# A helical minibinder for GDP-mannose pyrophosphatase

Our target is a bacterial GDP-mannose pyrophosphatase, an enzyme that hydrolyzes a nucleotide sugar.

Target sequence: MVEIKTLSSRTVYQNQWMRLREDSIERKDGSQGIYSVVEKPDFAVILPVEGDQVYVVEQYRYPLGVRTLELPQGAWELSPGEAPETVARGELAEETGLRARTLTWVGYQKLAQGYSTQGYHIWLASDFEQGAQALDAEEIGLVCRHMPVSEFAGRIASGEITDATSVSAFLLARLKGLV

The site spans a helix, a strand and neighboring loops. Against it we have a 67-residue minibinder that makes contact through two helices, mostly the first.

Starting binder: SEKEELRRYVQIDLGIVRYLIRKYPRKKAPAGSGAIIAALSEQRRRYEAEMRQKEQELAQLDEELAQ

In silico complex, binder last:
């Protein structure tokens, strides 16, 4: 059922990471308006756990001007023909060197559904082999480390971890009894 | 069986390496970038070598499992 009609759509801006479109719309009562939509590919968020340890990354987030502590995550910029599991393994290996032998789908979330189409798949990863590090030289300063799961949960509870994607992934996995 | 599990691990590694090669395609380097070109070429060469090795390992395991 369509509650709001799209009357027309135009690209306002596009680069290799995002498309911003502006739609003319018609609501159920016939009134017209505009709606701006950010299109970005879905990405993977990976919760890598071994024993009581979780692997995390620390990196600079340009829009915020600070370094943040996060779960490994990466944007899907490739063809939709790639298996989502292969994407998750590849992104994890890129950022951490970890090659997961076990990967469990936890769920799917929308990031900011009020203005963006983007969502993310959440994966629980385990049973690792350390591969050759594949970091892009342009990702200077990205650090991989690990900590007890209880410590990570505590940093979420205290508000030290501000990445909503990491918080949601961890809490959904916990709600499902997976961690 | 041990060979079937090893085959699965080889397939996983091959998938990862192919993904990394595809995500980071060969890039043209600026003029005067000899050391940078060499480093990028070496990284690319290592991925491609691993891909070839894993393809050979997979083919051999497939042959052995068919017997």
């Amino acid at each position: 059922m369509v509650e709001i009609k799209t009357l027309s759509s135009r690209t306002v801006y596009q680069n290799q990471w995002m498309r911003l479109r502006e739609d003319s719309i018609e609501r159920k009562d016939g009134s017209q308006g505009i709606y701006s939509v950010v299109e970005k590919p879905d990405f993977a968020v990976i919760l890598p756990v071994e024993g009581d340890q979780v692997y995390v990354v620390e990196q600079y987030r340009y829009p915020l001007g600070v370094r943040t502590l996060e779960l490994p995550q990466g944007a899907w910029e490739l063809s939709p023909g790639e298996a989502p599991e292969t994407v998750a393994r590849g992104e994890l290996a890129e950022e951490t060197g970890l090659r997961a032998r076990t990967l469990t789908w936890v769920g799917y979330q929308k990031l900011a559904q009020g203005y963006s189409t983007q969502g993310y798949h959440i994966w629980l990863a385990s049973d690792f082999e350390q591969g050759a590090q594949a970091l892009d030289a342009e990702e200077i300063g990205l650090v991989c480390r690990h900590m007890p799961v209880s410590e990570f949960a505590g940093r979420i509870a205290s508000g030290e971890i501000t990445d909503a994607t990491s918080v949601s992934a961890f809490l959904l996995a916990r709600l499902k009894g997976l961690v | 069986s041990e060979k079937e599990e090893l085959r699965r691990y080889v397939q996983i590694d091959l998938g990862i390496v192919r993904y990394l090669i595809r995500k980071y395609p060969r890039k043209k380097a600026p003029a005067g970038s000899g050391a940078i070109i060499a480093a990028l070429s070496e990284q690319r060469r290592r991925y491609e070598a691993e891909m070839r090795q894993k393809e050979q390992e997979l083919a051999q395991l497939d042959e052995e499992l068919a017997q």

On the target, Arg89, Arg99 and Arg101 form a basic patch. Beyond it lie the acidic Glu91 and Glu94, then loops carrying Glu82, Asp136 and Glu138.

Every structure and binding effect we discuss is a computed prediction, and none has been measured. Mutations always refer to the binder, and each design is built from and compared with the best so far, the current lead.

## The basic patch and its neighbors

We begin with Asp13Trp, Leu20His and Glu50Asp. In helix 1, Asp13 forms salt bridges with target Arg99 and Arg101, and Leu20 rests against target Glu94. From helix 2, Glu50 also pairs with that Arg99.

The model suggests that these mutations leave affinity far lower, so we keep the starting design. No reliable pose emerges. Replacing a small acid with a bulky, neutral ring plausibly costs charge pairing, though the other mutations may contribute.

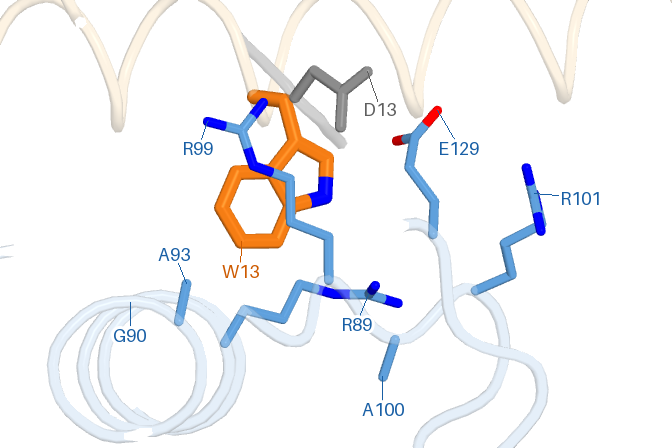
Asp13Trp near target Arg99 and Arg101, with the old side chain gray, the new one orange and target residues blue. In every panel, a dashed line is a polar contact in that particular model; the discussion ignores those that don't recur across predictions.

Next come Tyr9Arg, Asp13Asn and Gln43Met. Tyr9 lies against target Arg101, Asp13 has its salt bridges, and Gln43, in helix 2, grazes target Ala134 and Leu135.

In the prediction, this combination appears to impair binding severely, and we drop it. Again the binder cannot be placed with confidence. Removing an acid and adding an arginine beside a basic patch probably turns attraction toward repulsion.

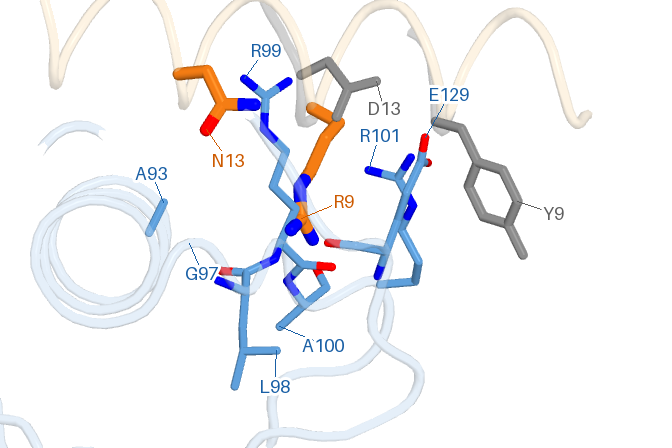
Tyr9Arg and Asp13Asn, laid onto the earlier pose, near target Arg99 and Arg101.

Now take Tyr9Asn with Ala49Glu. Tyr9 is the ring against target Arg101, while Ala49, in helix 2, has no steady contact.

The pair appears beneficial to predicted binding and becomes the current lead. Asn9 still touches target Arg101, Glu49 stays clear, and binder Arg8 loses its hydrogen bond to that arginine's backbone. The ring seems dispensable, but the contacts do not explain the gain.

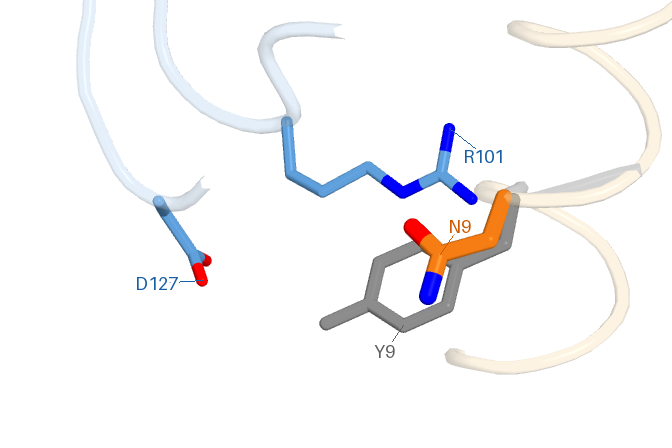
Tyr9Asn beside target Arg101 and Asp127.

## The loop around target Asp136

Design 4 combines Tyr24Asp, Leu40Gln and Glu50Gln. Tyr24 hydrogen-bonds to target Glu94 and leans on target Asp136. Leu40 brushes that same loop, and Glu50 pairs with target Arg99.

The model flags this one as probably far looser than the current lead, which stays. There is no dependable pose to inspect. Asp24 would put negative charge among acids, and Gln50 would forfeit a salt bridge. Either could hurt.

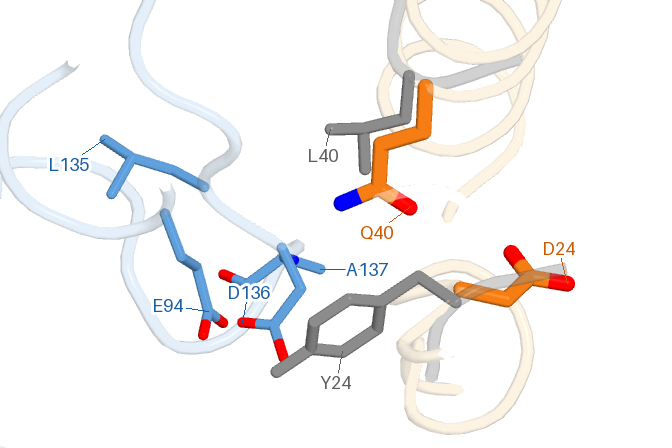
Tyr24Asp and Leu40Gln, laid onto the earlier pose, near target Glu94 and Asp136.

We turn to Glu5Arg, Lys27Arg and Pro30Ile, all in helix 1, where none of the original residues steadily touches the target.

The likely effect is that predicted binding gets stronger, and we carry all three forward. Arg27 now lies against target Asp136 and forms a salt bridge, while binder Tyr24 loses its contacts with target Glu94 and Asp136. Arginine's reach may help, as may removing a proline from a helix. We cannot separate them.

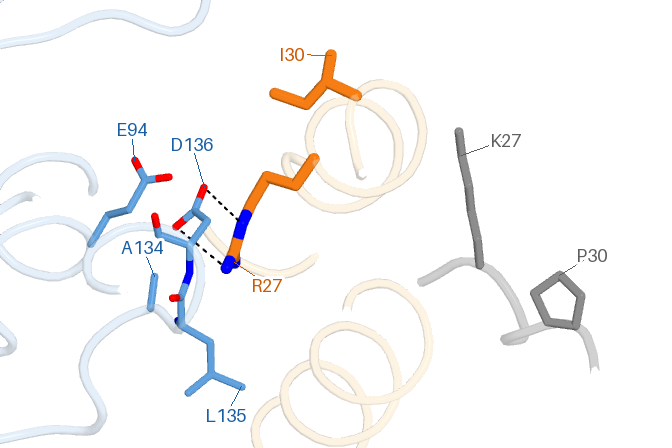
Lys27Arg and Pro30Ile, with the old binder laid onto the new pose, alongside target Glu94 and Asp136.

Design 6 brings Pro25Glu in helix 1, with Glu42Ala and Met51Leu in helix 2. None of these positions has a lasting target contact.

The model suggests that they leave affinity higher, making this the current lead. The new side chains also stay off the target, but binder Tyr24 gains a hydrogen bond to the backbone of target Ala134, and binder Ile30 meets target Gln16. Proline lacks the backbone NH that a helix uses, so replacing it may help shape the binder.

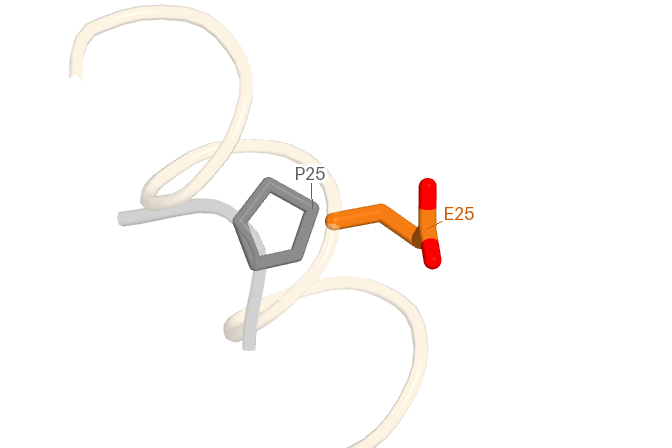
Pro25Glu, with no target residue close enough to draw.

## The middle of helix 1

Consider Asp13Ser and Arg22Asn. Asp13 pairs with target Arg99 and Arg101, and Arg22 with target Glu82.

Together they appear to impair modelled binding greatly, and we keep neither. Ser13 only skims target Arg99, and Asn22 hardly reaches target Trp76. The lost salt bridges are the likely cause.

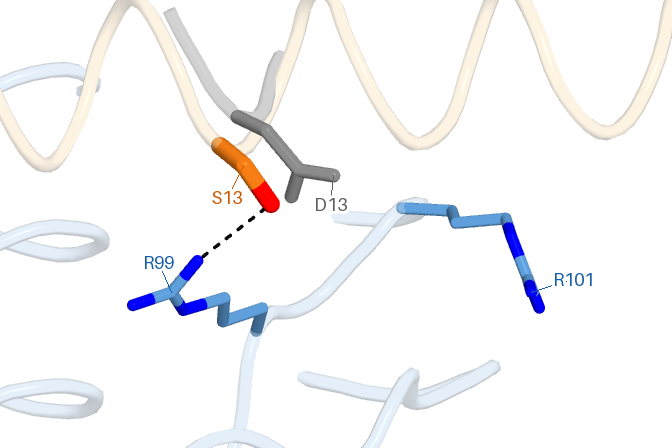
Asp13Ser facing target Arg99 and Arg101.

Then we have Ile16Glu, Arg22Ile and Gln43Ile. Ile16 nestles among target Arg89, Ala93 and Arg99. Arg22 pairs with target Glu82, and Gln43 now hydrogen-bonds to the backbone of target Leu135.

This set appears highly detrimental to predicted binding, so the current lead holds. Glu16 forms salt bridges with both arginines but leaves the alanine, and binder Ile12 loses contact with target Arg101. Both new isoleucines give up their predecessors' polar bonds. Arginine has a long hydrocarbon stem, and this spot may favor packing against it over charge pairing.

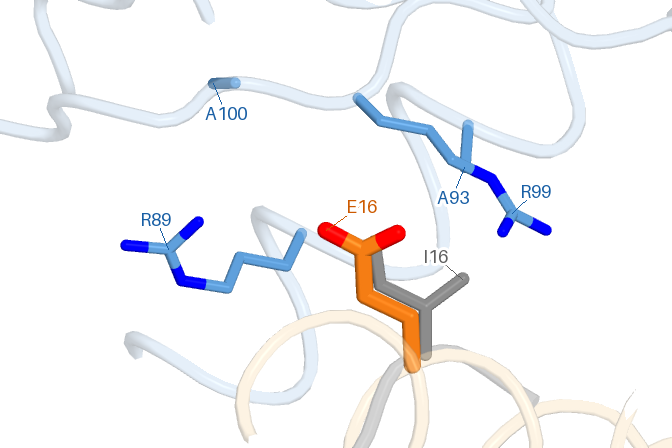
Ile16Glu among target Arg89, Ala93 and Arg99.

Design 9 pairs Ile12Glu with Leu20Gln. Ile12 sits against target Arg89 and Arg101, and Leu20 against target Glu94.

It is flagged as probably much looser than the current lead, and we set it aside. Yet Glu12 bridges both arginines, Gln20 keeps its contact, and binder Asn9, Asp13 and Lys23 gain interactions. Polar groups must shed water to enter an interface, and these gains may not repay that cost or the lost hydrophobic packing.

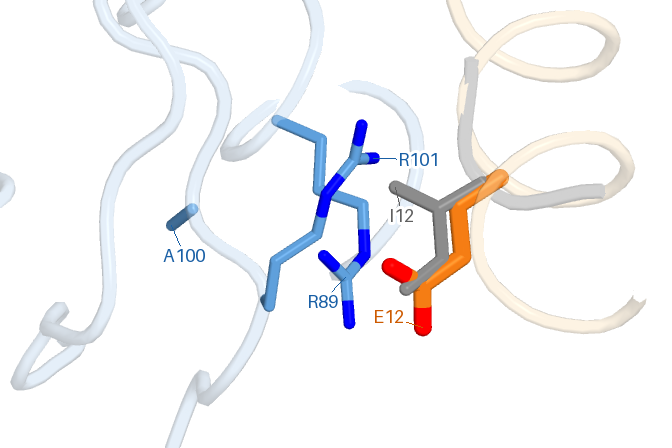
Ile12Glu beside target Arg89 and Arg101.

## Helix 2 and the rim

Here are Ser41Glu and Arg44Ile, at helix 2 positions without steady target contact.

The likely effect, as computed, is stronger binding, and this becomes the current lead. Neither new residue engages the target, and binder Ile30 slips away from target Gln16. The contacts offer no explanation, though the binder's own packing or charge could matter.

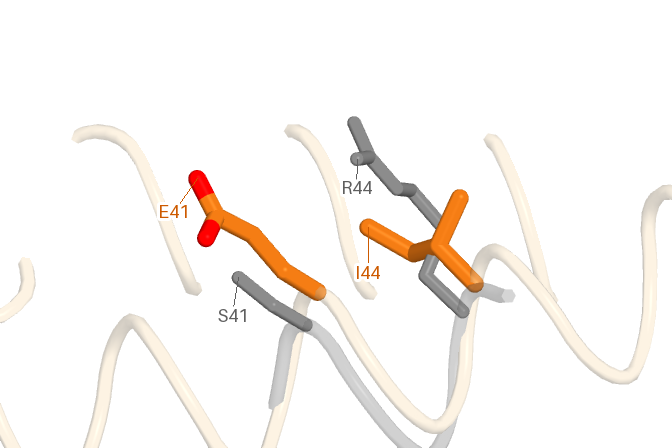
Ser41Glu and Arg44Ile, with no target residue near enough to show.

We follow with Arg26Asn and Gln43Val. Arg26 lies along target Leu78 and pairs with target Glu82, while Gln43 lightly touches target Ala134.

The model suggests that affinity stays about where it was, so the current lead remains. Binder Asn26 and Arg22 settle against target Trp76, and Val43 against target Leu135. Either this packing offsets the lost salt bridge, or that bridge contributes little.

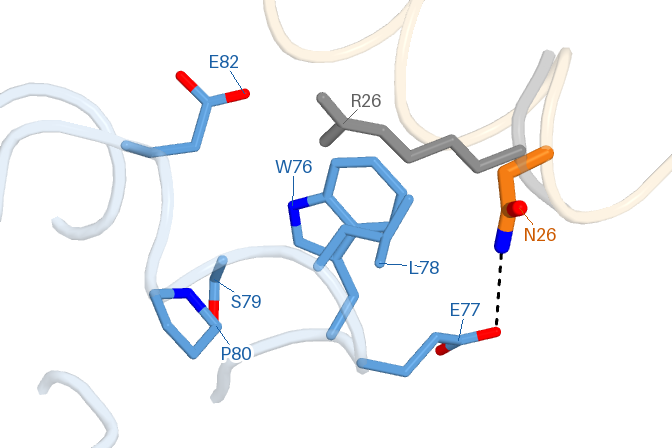
Arg26Asn near target Trp76, Leu78 and Glu82.

## Along the target's helix and its flanks

Design 12 has Ile16Ala and Lys23Met. Ile16 fills the space by target Arg89, Ala93 and Arg99, and Lys23 bridges target Glu91 and Glu94.

These appear to weaken predicted binding sharply and are discarded. The model finds no trustworthy pose. Alanine would leave a gap and methionine cannot pair with acids, so both are suspects.

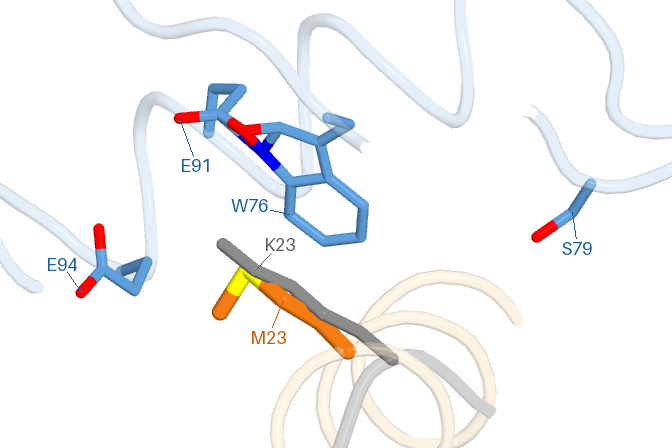
Lys23Met near target Glu91 and Glu94.

Now for Ile12Tyr and Arg22Ala. Ile12 touches target Arg89 and Arg101, and Arg22 holds its salt bridge to target Glu82.

The pair appears detrimental to modelled binding, and we keep the current lead. Tyr12 retains both arginine contacts, Ala22 has no steady partner, and binder Ile16, Arg26 and Ile30 pick up packing. The missing bridge or the bulkier ring could be responsible. The drop is milder than in the other designs lacking Arg22, which hints that their accompanying mutations mattered.

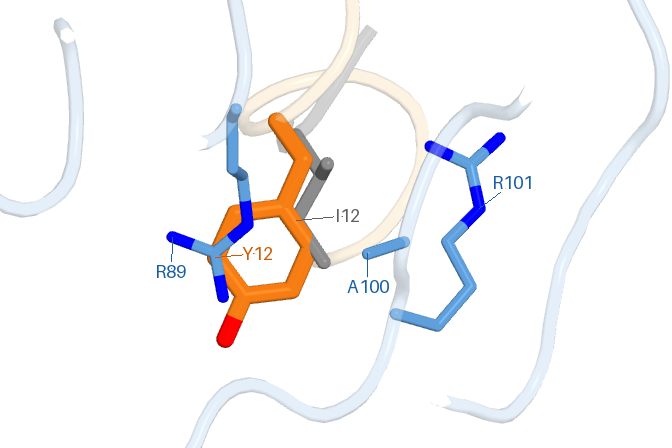
Ile12Tyr against target Arg89 and Arg101.

Next are Arg27Lys and Ile30Gln. Arg27 now touches target Leu78 and pairs with target Asp136 and Glu138. Ile30 just brushes target Gln16 and Leu78.

The model rates this design as probably indistinguishable from the current lead, which we retain. Lys27 has no steady contact, and Gln30 remains marginal. This cautions us against crediting Arg27's salt bridge for the gain in design 5.

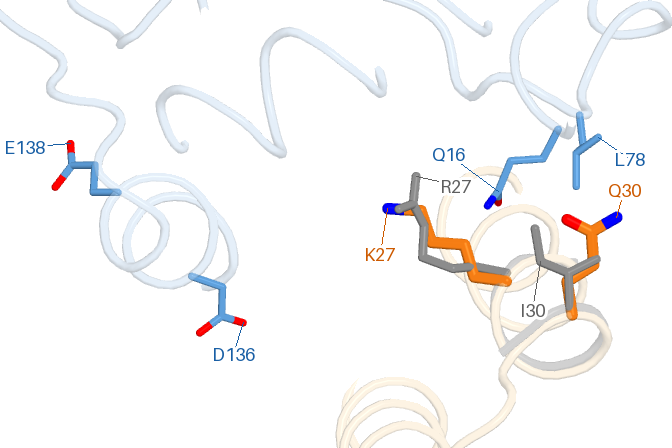
Arg27Lys and Ile30Gln near target Gln16, Leu78, Asp136 and Glu138.

Design 15 joins Ile16Glu with Leu20Arg. Ile16 sits by target Arg89, Ala93 and Arg99, and Leu20 covers target Glu94.

The expected effect is far weaker binding, so neither is kept. Glu16 pairs with target Arg99, but Arg20 brings a like charge close to it. Binder Tyr24 loses its hold on target Glu94, though binder Lys23 gains a bridge to target Asp136. Charges seem to be poor substitutes for this hydrophobic pair.

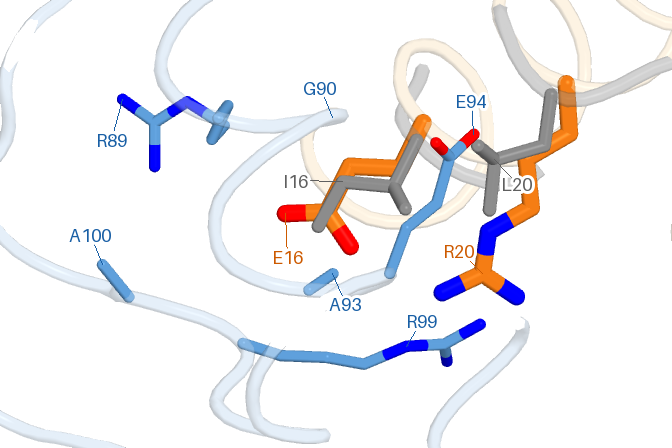
Ile16Glu and Leu20Arg near target Arg89, Ala93, Glu94 and Arg99.

Design 16 carries Asp13Glu and Ile30Phe. Asp13 bridges target Arg99 and Arg101, while Ile30 grazes target Gln16 and Leu78.

The model suggests that these leave affinity lower, and the current lead stands. Glu13 keeps the bridge to target Arg99, misses Arg101 and approaches the like-charged target Glu129. Phe30 rests on target Gln16, and binder Ile16 leaves target Ala93. Side-chain length may matter at position 13 along with charge, though Phe30 could share the blame.

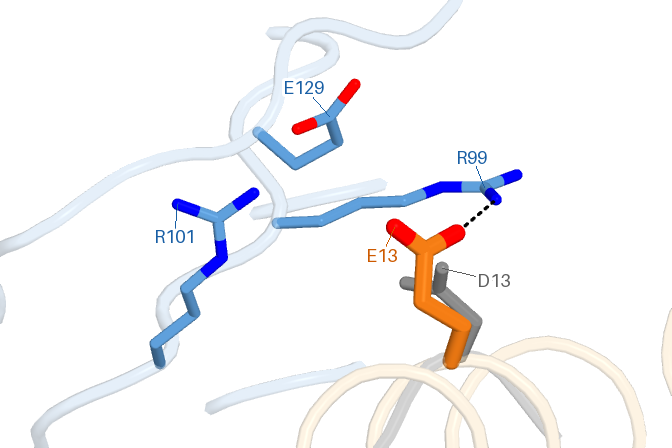
Asp13Glu among target Arg99, Arg101 and Glu129.

## What this target wants

The best overall is design 10, predicted to bind far better than the start, with a confidently modelled interface. It accumulates the mutations of designs 3, 5, 6 and 10.

Final binder: SEKERLRRNVQIDLGIVRYLIRKYERRKAIAGSGAIIAALEAQIRRYEEELRQKEQELAQLDEELAQ

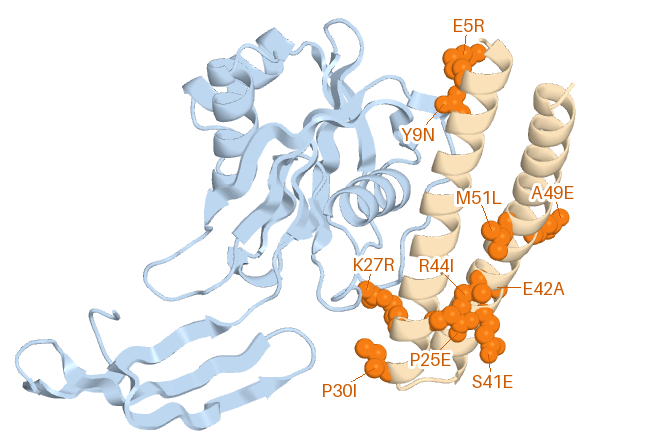
The final complex, with the target pale blue, the binder pale orange and side chains that differ from the start as orange spheres.

The predictions favor a hydrophobic stripe on the binder, Ile12, Ile16 and Leu20, lying against the target's arginine stems, Ala93 and Glu94. Around it they favor complementary charges: binder Asp13 and Glu50 toward the basic patch, and binder Arg22 and Lys23 toward the target's glutamates. Binder Tyr24 adds packing and hydrogen bonds. Binder Tyr19 and Tyr47 also make contacts but are untested.

Since mutations always come in groups, these assignments remain inferences. Binder positions 26, 27, 30 and 43 look tolerant, and the predicted gains come from changes at the margins or away from the interface, including replacing helical prolines. The predictions argue against removing or lengthening the acid at binder position 13, placing an acid at 24, or putting charges into the hydrophobic stripe, even when they form new salt bridges.